Designing an antibody against a glycine cleavage H protein

The surface covered by this antibody was a patch of strands and loops with a helical edge, where exposed valine, isoleucine and phenylalanine side chains lay among many acidic ones. It belonged to the lipoyl-binding domain of the probable glycine cleavage system H protein from Natronomonas pharaonis.

Target sequence: VVRVGITDFAQDELGDIVFVELPSVGDRIEHEAEFGVIESIKAVSDLYAPVSGEVVAVNDDLEDAPELVNDDPFGDGWLLEVE

Starting antibody Fv: VH: QVQLVQSGAEVKKPGASVKVSCKASGYTSTNLLIHWVRQAPGQGLEWMGWILVDRGLTNYAQKVQGRVTMTADTSTSTAYMDLRSLRSDDTAVYYCARRRKRGWLDVWGQGTTVTVSS VL: DIVMTQTPLSLSVTPGQPASISCKSSQSIQSSWRLKRVYWYLQKPGQPPQLLIYEVSNRFSGVPDRFSGSGSGTDFTLKISRVEAEDVGIYYCMQGLGLPPTFGQGTKVEIK

Co-folded model of the target and the binder:
């Protein structure tokens, strides 16, 4: 199981995150393909998968607290887990 | 049941300001995102900007940048749009609308008519 | 800005007949995730806009199944299989992919 988060480069360019759109548990993501959307006050950007796998968990806290992606990108700001 | 209730109609002279309110009721989310959209008589819909109520984050349409301020009072779940230096072409119905998830506007206020005339 | 162009701008329909409204974007919205950010609204006379279709093809709660949406790339369509008197009004498409979000010019549908 691999936990996926946002890269530091993409985070800095996005500014304050207001919304994150992620796939559902059971969906499959593919290496270097779009798997979701991240939206800041200034931009909407695609999220690209760092690995291929089936989604086994999604961070439900991001619906109400999308700023966790900015504030704790390597901890509570995780996006999803894949197998 | 979520509702957006807006303040009443306003008649203003050129150069004045108007502040429209939009009170949200029946919701429990802390991540309320409100769009402001206006419609001049006989014209289509024009986006003016949006505010993330709980964090006060805003983005304004280029056409009204510098004349508009959007604010919110989280304790009353009320968004405000203040438009300054009014011109006759600001005459319109002003709507607030709640953004859901991936961007659709599922709840709209009833509209506030602002008439700018000398 | 992404421009959304609607055709026709006006449509006069015999009750019970189909209607179709086209919306074309100035930039491709071709992405599995970005394609979903096209929406349709109906503004009935004297009312605010109301959501009909979200994410290209999903009917909003309470919307009759005679309304359907489709599209990909730059071309999006709203269809009404059998127009009824209550369907009169102005229809708008909207894109939510780019900032600012933008609306089409509107299509007025009336009964003849």

All structures and binding effects here are computed estimates that only experiments could confirm. Numbering runs sequentially along each chain, without an antibody scheme. Antibody residues are labelled heavy or light, and unlabelled residues belong to the target. Each round was built on, and compared with, the best design so far, called the parent sequence.

Round 1. Heavy L33F, in CDR-H1, was predicted to be advantageous. The leucine had made no lasting contact, whereas the phenylalanine rested against V18, probably because its larger nonpolar ring could span the gap. Nearby, heavy N31 gained a hydrogen bond to the V18 backbone and contact with D64, although heavy N59 and heavy R102 lost some packing. The change was carried forward.

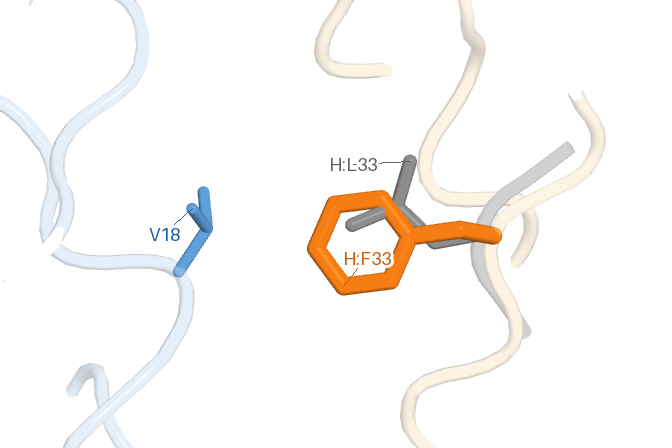
Heavy L33F beside target V18, with the old side chain in gray, the new one in orange and the target in blue. Each close-up shows one of several predicted models, with close polar atoms joined by dashes; only those that persist from model to model count as bonds in the text.

Round 2. Light W33Y, in CDR-L1, left the modelled interaction about as strong as before. Tryptophan had spread over L22, P23, E34, F35 and G36, while tyrosine only grazed D27. That broad contact apparently contributed less than its size suggested. The parent sequence stayed as it was.

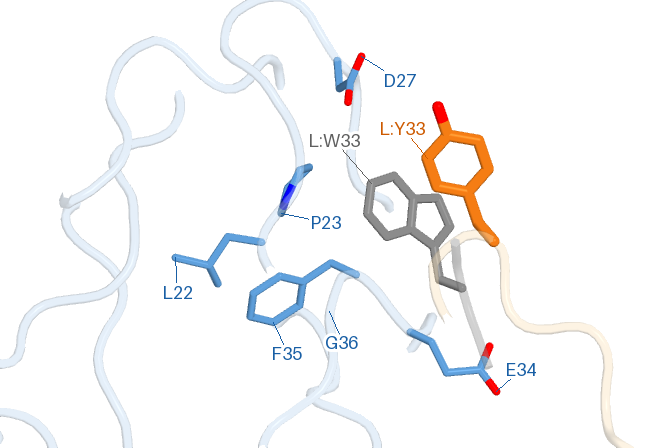
Light W33Y with target L22, P23, D27, E34, F35 and G36.

Round 3. Heavy F33Y was computed to be strongly unfavorable. With a hydroxyl added, the ring hardly reached V18. Heavy T30 also lost its hydrogen bond to D64, and heavy N31 bonded to the backbone of D64 in place of V18. The site may have had no room for a polar tip on the ring.

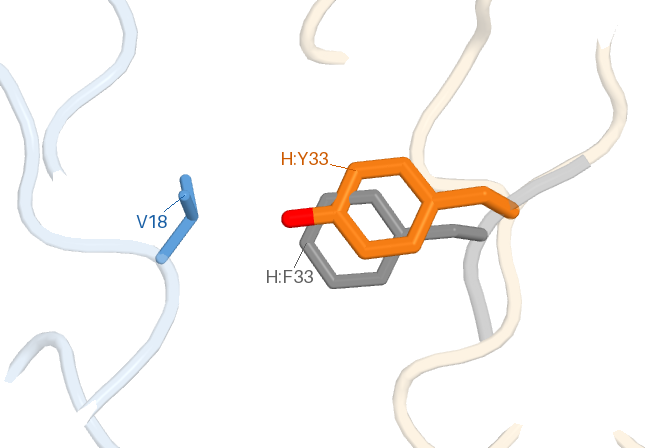
Heavy F33Y beside target V18.

Round 4. With heavy F33V, the modelled interaction got weaker. Valine kept the position nonpolar but seemed too short to reach V18. Heavy T30 and heavy N31 lost contacts with D64, and renewed packing of heavy R102 against F19 and E21 did not compensate.

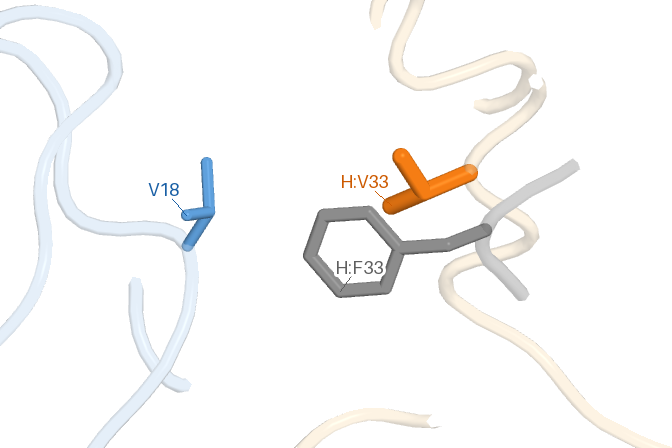
Heavy F33V beside target V18.

Round 5. Heavy G103I, in CDR-H3, was expected to give a stronger binder. Neither residue held a steady contact with the target, but the neighboring heavy R102 gained packing against F19 and E21 and a salt bridge to E21. Replacing flexible glycine with a branched side chain may have steadied the loop in a useful shape. The change joined the parent sequence.

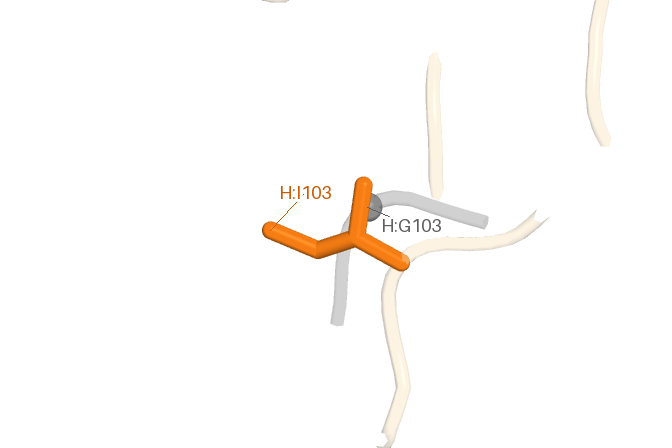
Heavy G103I, with no target residue near enough to be drawn.

Round 6. Heavy L57H + heavy K101R + light E55V was predicted to be severely damaging. In CDR-H2, the histidine kept leucine's contacts with D16 and I41 and added a hydrogen bond to D16. In CDR-H3, the arginine still lay against F19 and E63, but the salt bridge moved from E63 to D64. In CDR-L2, valine removed a negative charge close to E21. These looked reasonable locally, yet heavy W50 lost its packing with V18, heavy R102 its packing with E21, and heavy N59 its hydrogen bond to the I41 backbone. No single change could be blamed.

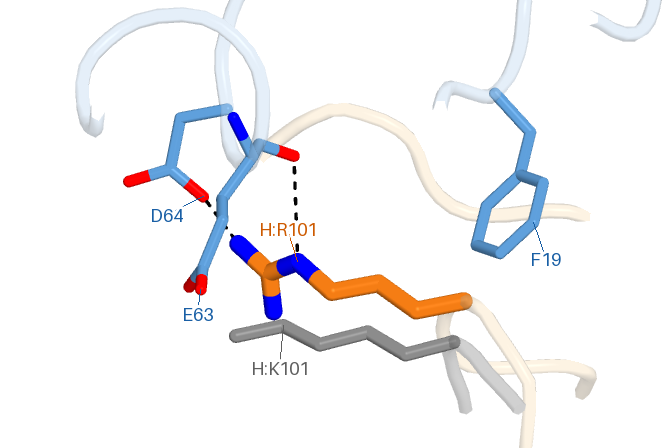
Heavy K101R with target F19, E63 and D64.

Round 7. Heavy V53F + light S32K + light L97F was computed to be favorable. The new lysine in CDR-L1 formed a backbone hydrogen bond with E34, where serine had made no stable contact, and light S31 stopped packing there. Heavy position 53 in CDR-H2 stayed off the target, and light position 97 in CDR-L3 still only brushed V44. Extra positive charge plausibly suited the acidic surface, but the contributions could not be separated. All three changes were kept.

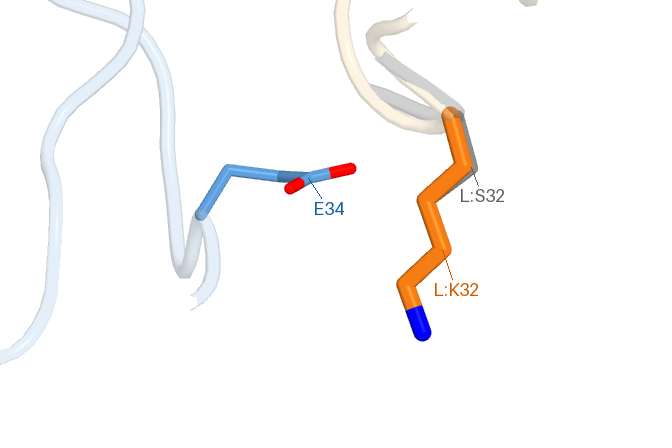
Light S32K beside target E34.

Round 8. Heavy L52N + light R37L + light E55A was expected to give a much weaker binder. The variant could not be placed reliably on the target, so its contacts were unknown. In the parent sequence, heavy L52 in CDR-H2 had touched V18, and light R37 in CDR-L1 had lain against V37 while forming salt bridges with E21 and E39. Losing these may have outweighed any relief from removing the charge of light E55 near E21.

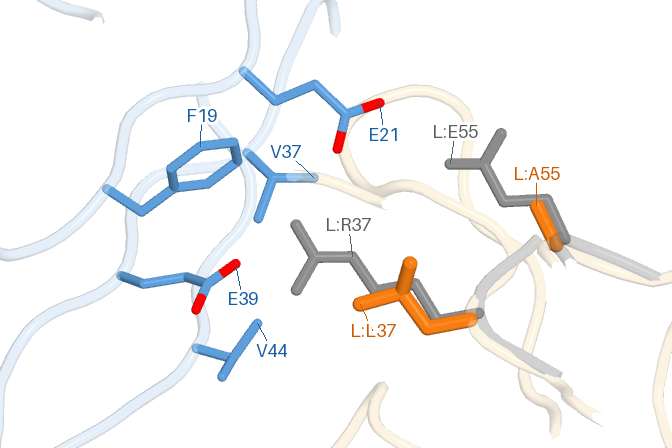
Light R37L and light E55A, laid onto the parent sequence's pose, with target F19, E21, V37, E39 and V44.

Round 9. Light I29L, in CDR-L1, was predicted to be tolerated. Neither of these similar side chains engaged the target. Light R34 picked up a hydrogen bond to the V44 backbone without evident benefit, and the change was not kept.

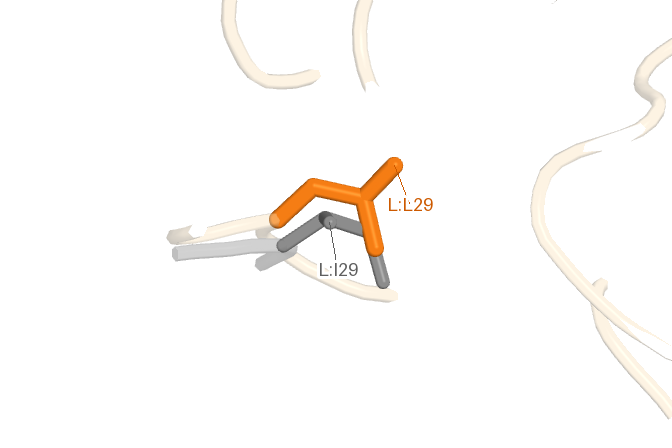
Light I29L, with no target residue within drawing range.

Round 10. The modelled interaction got far weaker with heavy R55E + heavy R99Q + light F97Y. No dependable bound arrangement emerged. Heavy R55 in CDR-H2 had paired with E67, heavy R99 in CDR-H3 had paired with E39, and light F97 had only skimmed V44. Reversing one positive charge and removing another opposite acidic residues was a likely cause, though this round isolated neither.

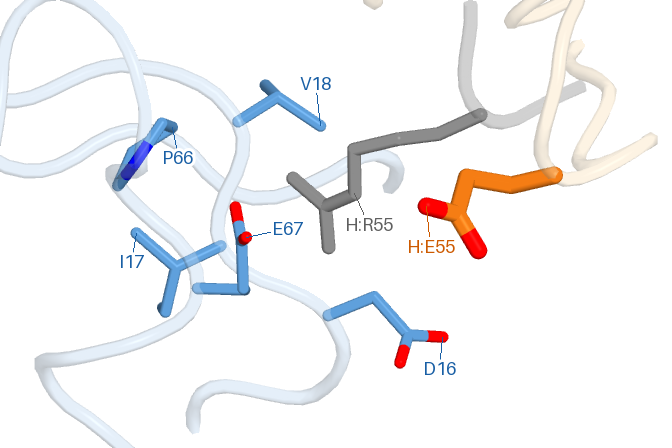
Heavy R55E with target D16, I17, V18, P66 and E67.

Round 11. Heavy R55H was computed to be unfavorable. Arginine had lain along E67, formed a salt bridge with it and donated a hydrogen bond to the I17 backbone. Histidine, shorter and mostly uncharged, managed only a hydrogen bond to E67. Contacts elsewhere were both gained and lost, but the position seemed to need arginine's reach and charge.

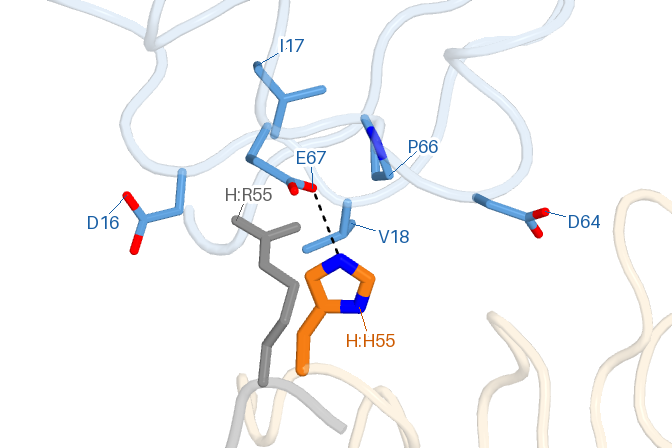
Heavy R55H with target D16, I17, V18, D64, P66 and E67.

Round 12. Light W33R + light R34G + light R37Y, all in CDR-L1, was predicted to be highly damaging. The antibody's position on the target became uncertain. The changes removed the tryptophan's broad contact along with the arginines that had paired with D46, E21 and E39. Since round 2 had tolerated losing the tryptophan, the missing arginines were the likelier explanation, though an unproven one.

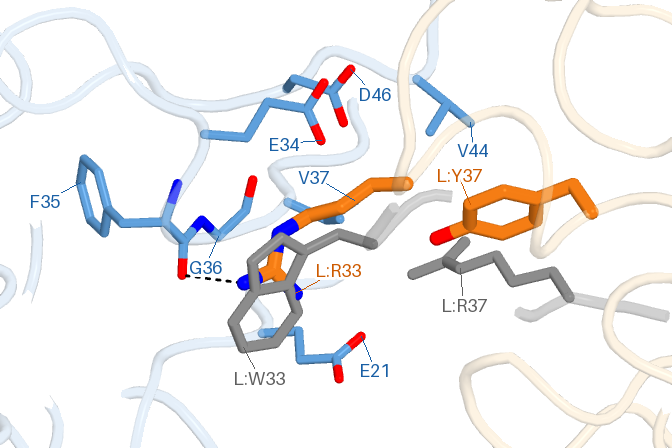
Light W33R and light R37Y with target E21, E34, F35, G36, V37, V44 and D46.

Round 13. Heavy F33S made the modelled interaction much weaker. Serine gave up the ring's contact with V18, and the hydrogen bonds from heavy T30 to D64 and from heavy N31 to the V18 backbone disappeared too. Together with leucine, valine and tyrosine, it suggested that this site favored a side chain both large and entirely nonpolar.

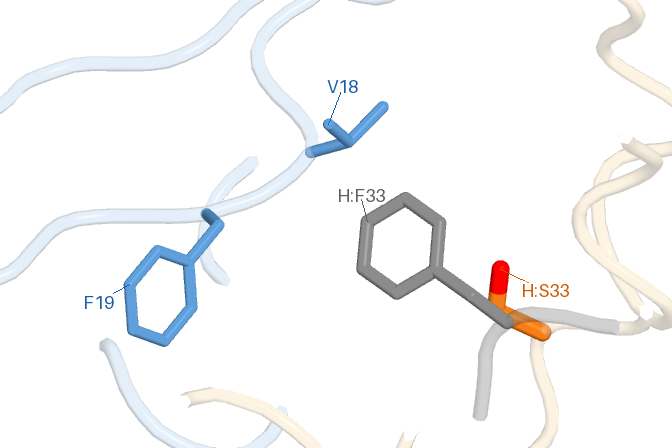
Heavy F33S with target V18 and F19.

Round 14. Light W33K was computed to be roughly neutral. Tryptophan had covered E21 through P23 and E34 through V37, whereas lysine touched only F35. Its charge might have offset the lost packing, but uncharged tyrosine had also been tolerated, so a permissive position was the simpler reading. The parent sequence kept its tryptophan.

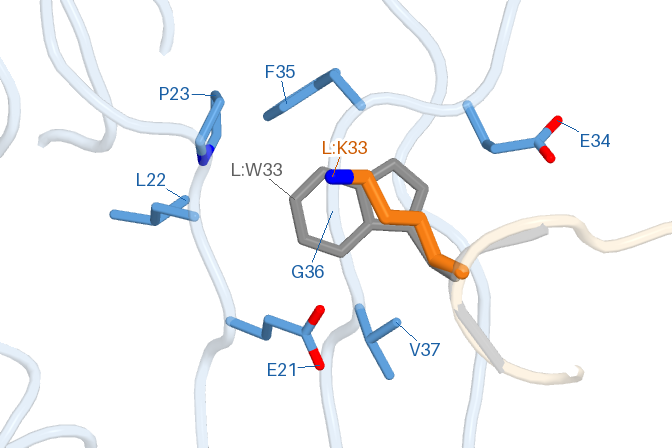
Light W33K with target E21, L22, P23, E34, F35, G36 and V37.

Round 15. A far weaker binder was expected from heavy R99P. Arginine had rested on F19 and formed a salt bridge with E39, and proline did neither. Heavy K101 also lost its packing and salt bridge with E63. Because proline restricts the backbone, a distorted CDR-H3 may have added to the cost of the missing charge.

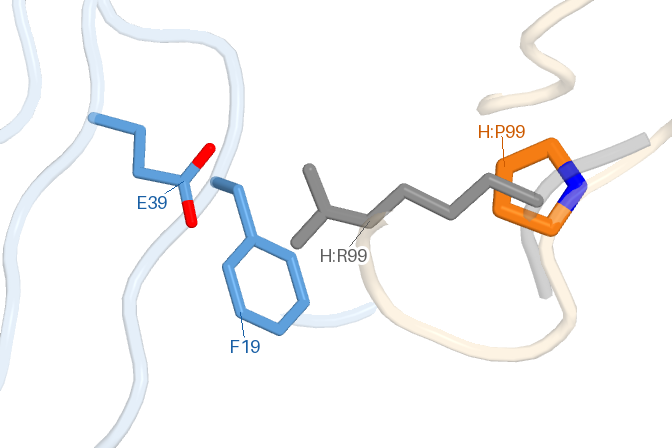
Heavy R99P with target F19 and E39.

Round 16. Heavy N31S + light R34S + light L99Y was computed to be very unfavorable. Heavy S31 bonded to the D64 backbone, replacing asparagine's bond to the V18 backbone and its packing with D64 and P66. Light R34 had lain across V37, V44 and D46 with a salt bridge to D46, but serine scarcely reached that patch. In CDR-L3, tyrosine left K42, kept A43, and added contact with V44 and a hydrogen bond and packing with E39. The losses at the serines may have dominated, although the tyrosine was never tested alone.

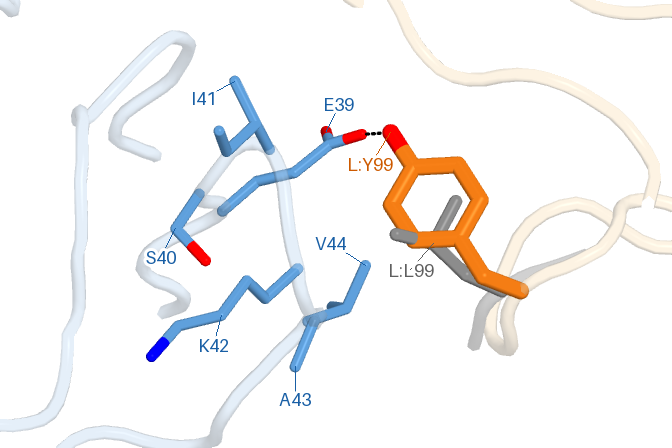
Light L99Y with target E39, S40, I41, K42, A43 and V44.

Round 17. Heavy W50Y, in CDR-H2, was predicted to be tolerated, with no clear gain. The smaller ring stayed against I41 but no longer met V18, suggesting that an aromatic contact with I41 was enough here. The parent sequence was retained.

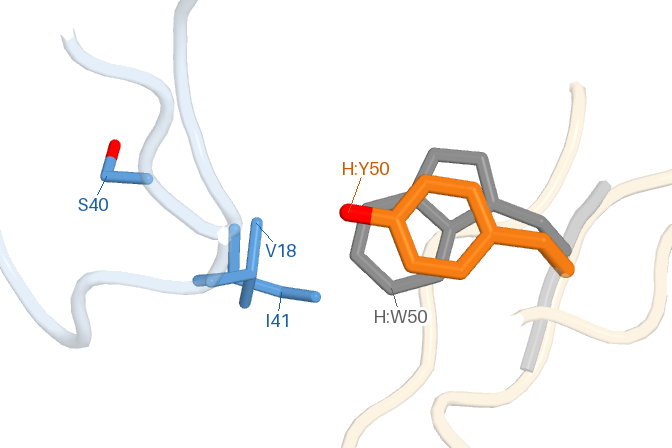
Heavy W50Y with target V18, S40 and I41.

Round 18. With light R34P, the modelled interaction got much weaker. Proline lost the salt bridge to D46 and the packing across V37, V44 and D46, while light S31 lost its own hydrogen bond to D46. New nonpolar contacts elsewhere did not make up for this. Both the missing arginine and a reshaped CDR-L1 could have contributed.

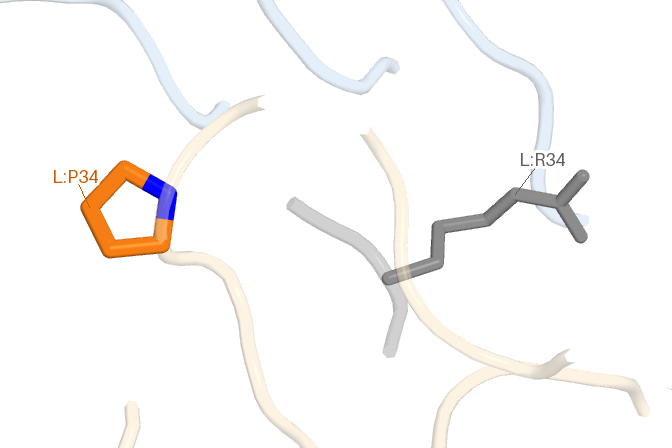
Light R34P, with the parent antibody laid onto the new pose and no target residue close enough to be drawn.

The best design overall came from round 7 and carried heavy L33F + heavy V53F + heavy G103I + light S32K + light L97F. It was expected to be a much stronger binder than the starting antibody, and its interface was predicted with confidence.

Final sequence: VH: QVQLVQSGAEVKKPGASVKVSCKASGYTSTNLFIHWVRQAPGQGLEWMGWILFDRGLTNYAQKVQGRVTMTADTSTSTAYMDLRSLRSDDTAVYYCARRRKRIWLDVWGQGTTVTVSS VL: DIVMTQTPLSLSVTPGQPASISCKSSQSIQSKWRLKRVYWYLQKPGQPPQLLIYEVSNRFSGVPDRFSGSGSGTDFTLKISRVEAEDVGIYYCMQGFGLPPTFGQGTKVEIK

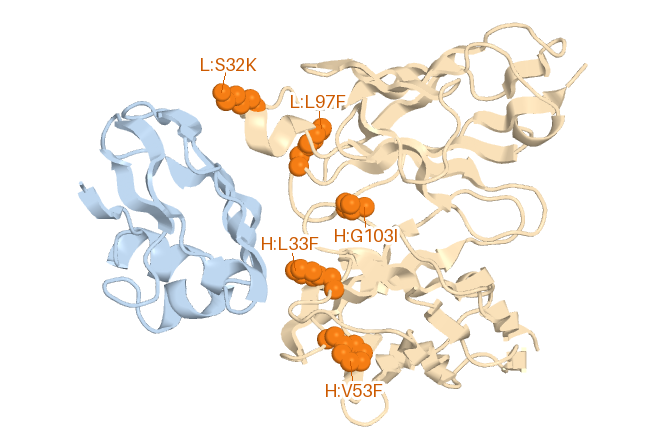
The whole final complex, with the target in pale blue, the antibody in pale orange and the side chains that differ from the start as orange spheres.

For this target, the predictions favored nonpolar cover over V18 and I41, with positive charges facing the surrounding acids. Phenylalanine was the best residue tried at heavy position 33, beside the hydrogen bonds of heavy T30 and heavy N31. Heavy L52, heavy L57 and an aromatic ring at heavy position 50 completed that cover. Single changes supported keeping heavy R55 opposite E67, heavy R99 opposite E39 and light R34 opposite D46, although the last two were tested alone only with proline. Heavy K101, heavy R102 and light R37 supplied further salt bridges whose separate worth remained unknown. Isoleucine was preferred to glycine at heavy position 103 despite making no steady contact, while light position 33 accepted tyrosine or lysine despite tryptophan's wide footprint. The predictions argued against small or hydroxyl-bearing residues at heavy position 33, proline in place of the loop arginines, and combinations that stripped positive partners from this acidic surface.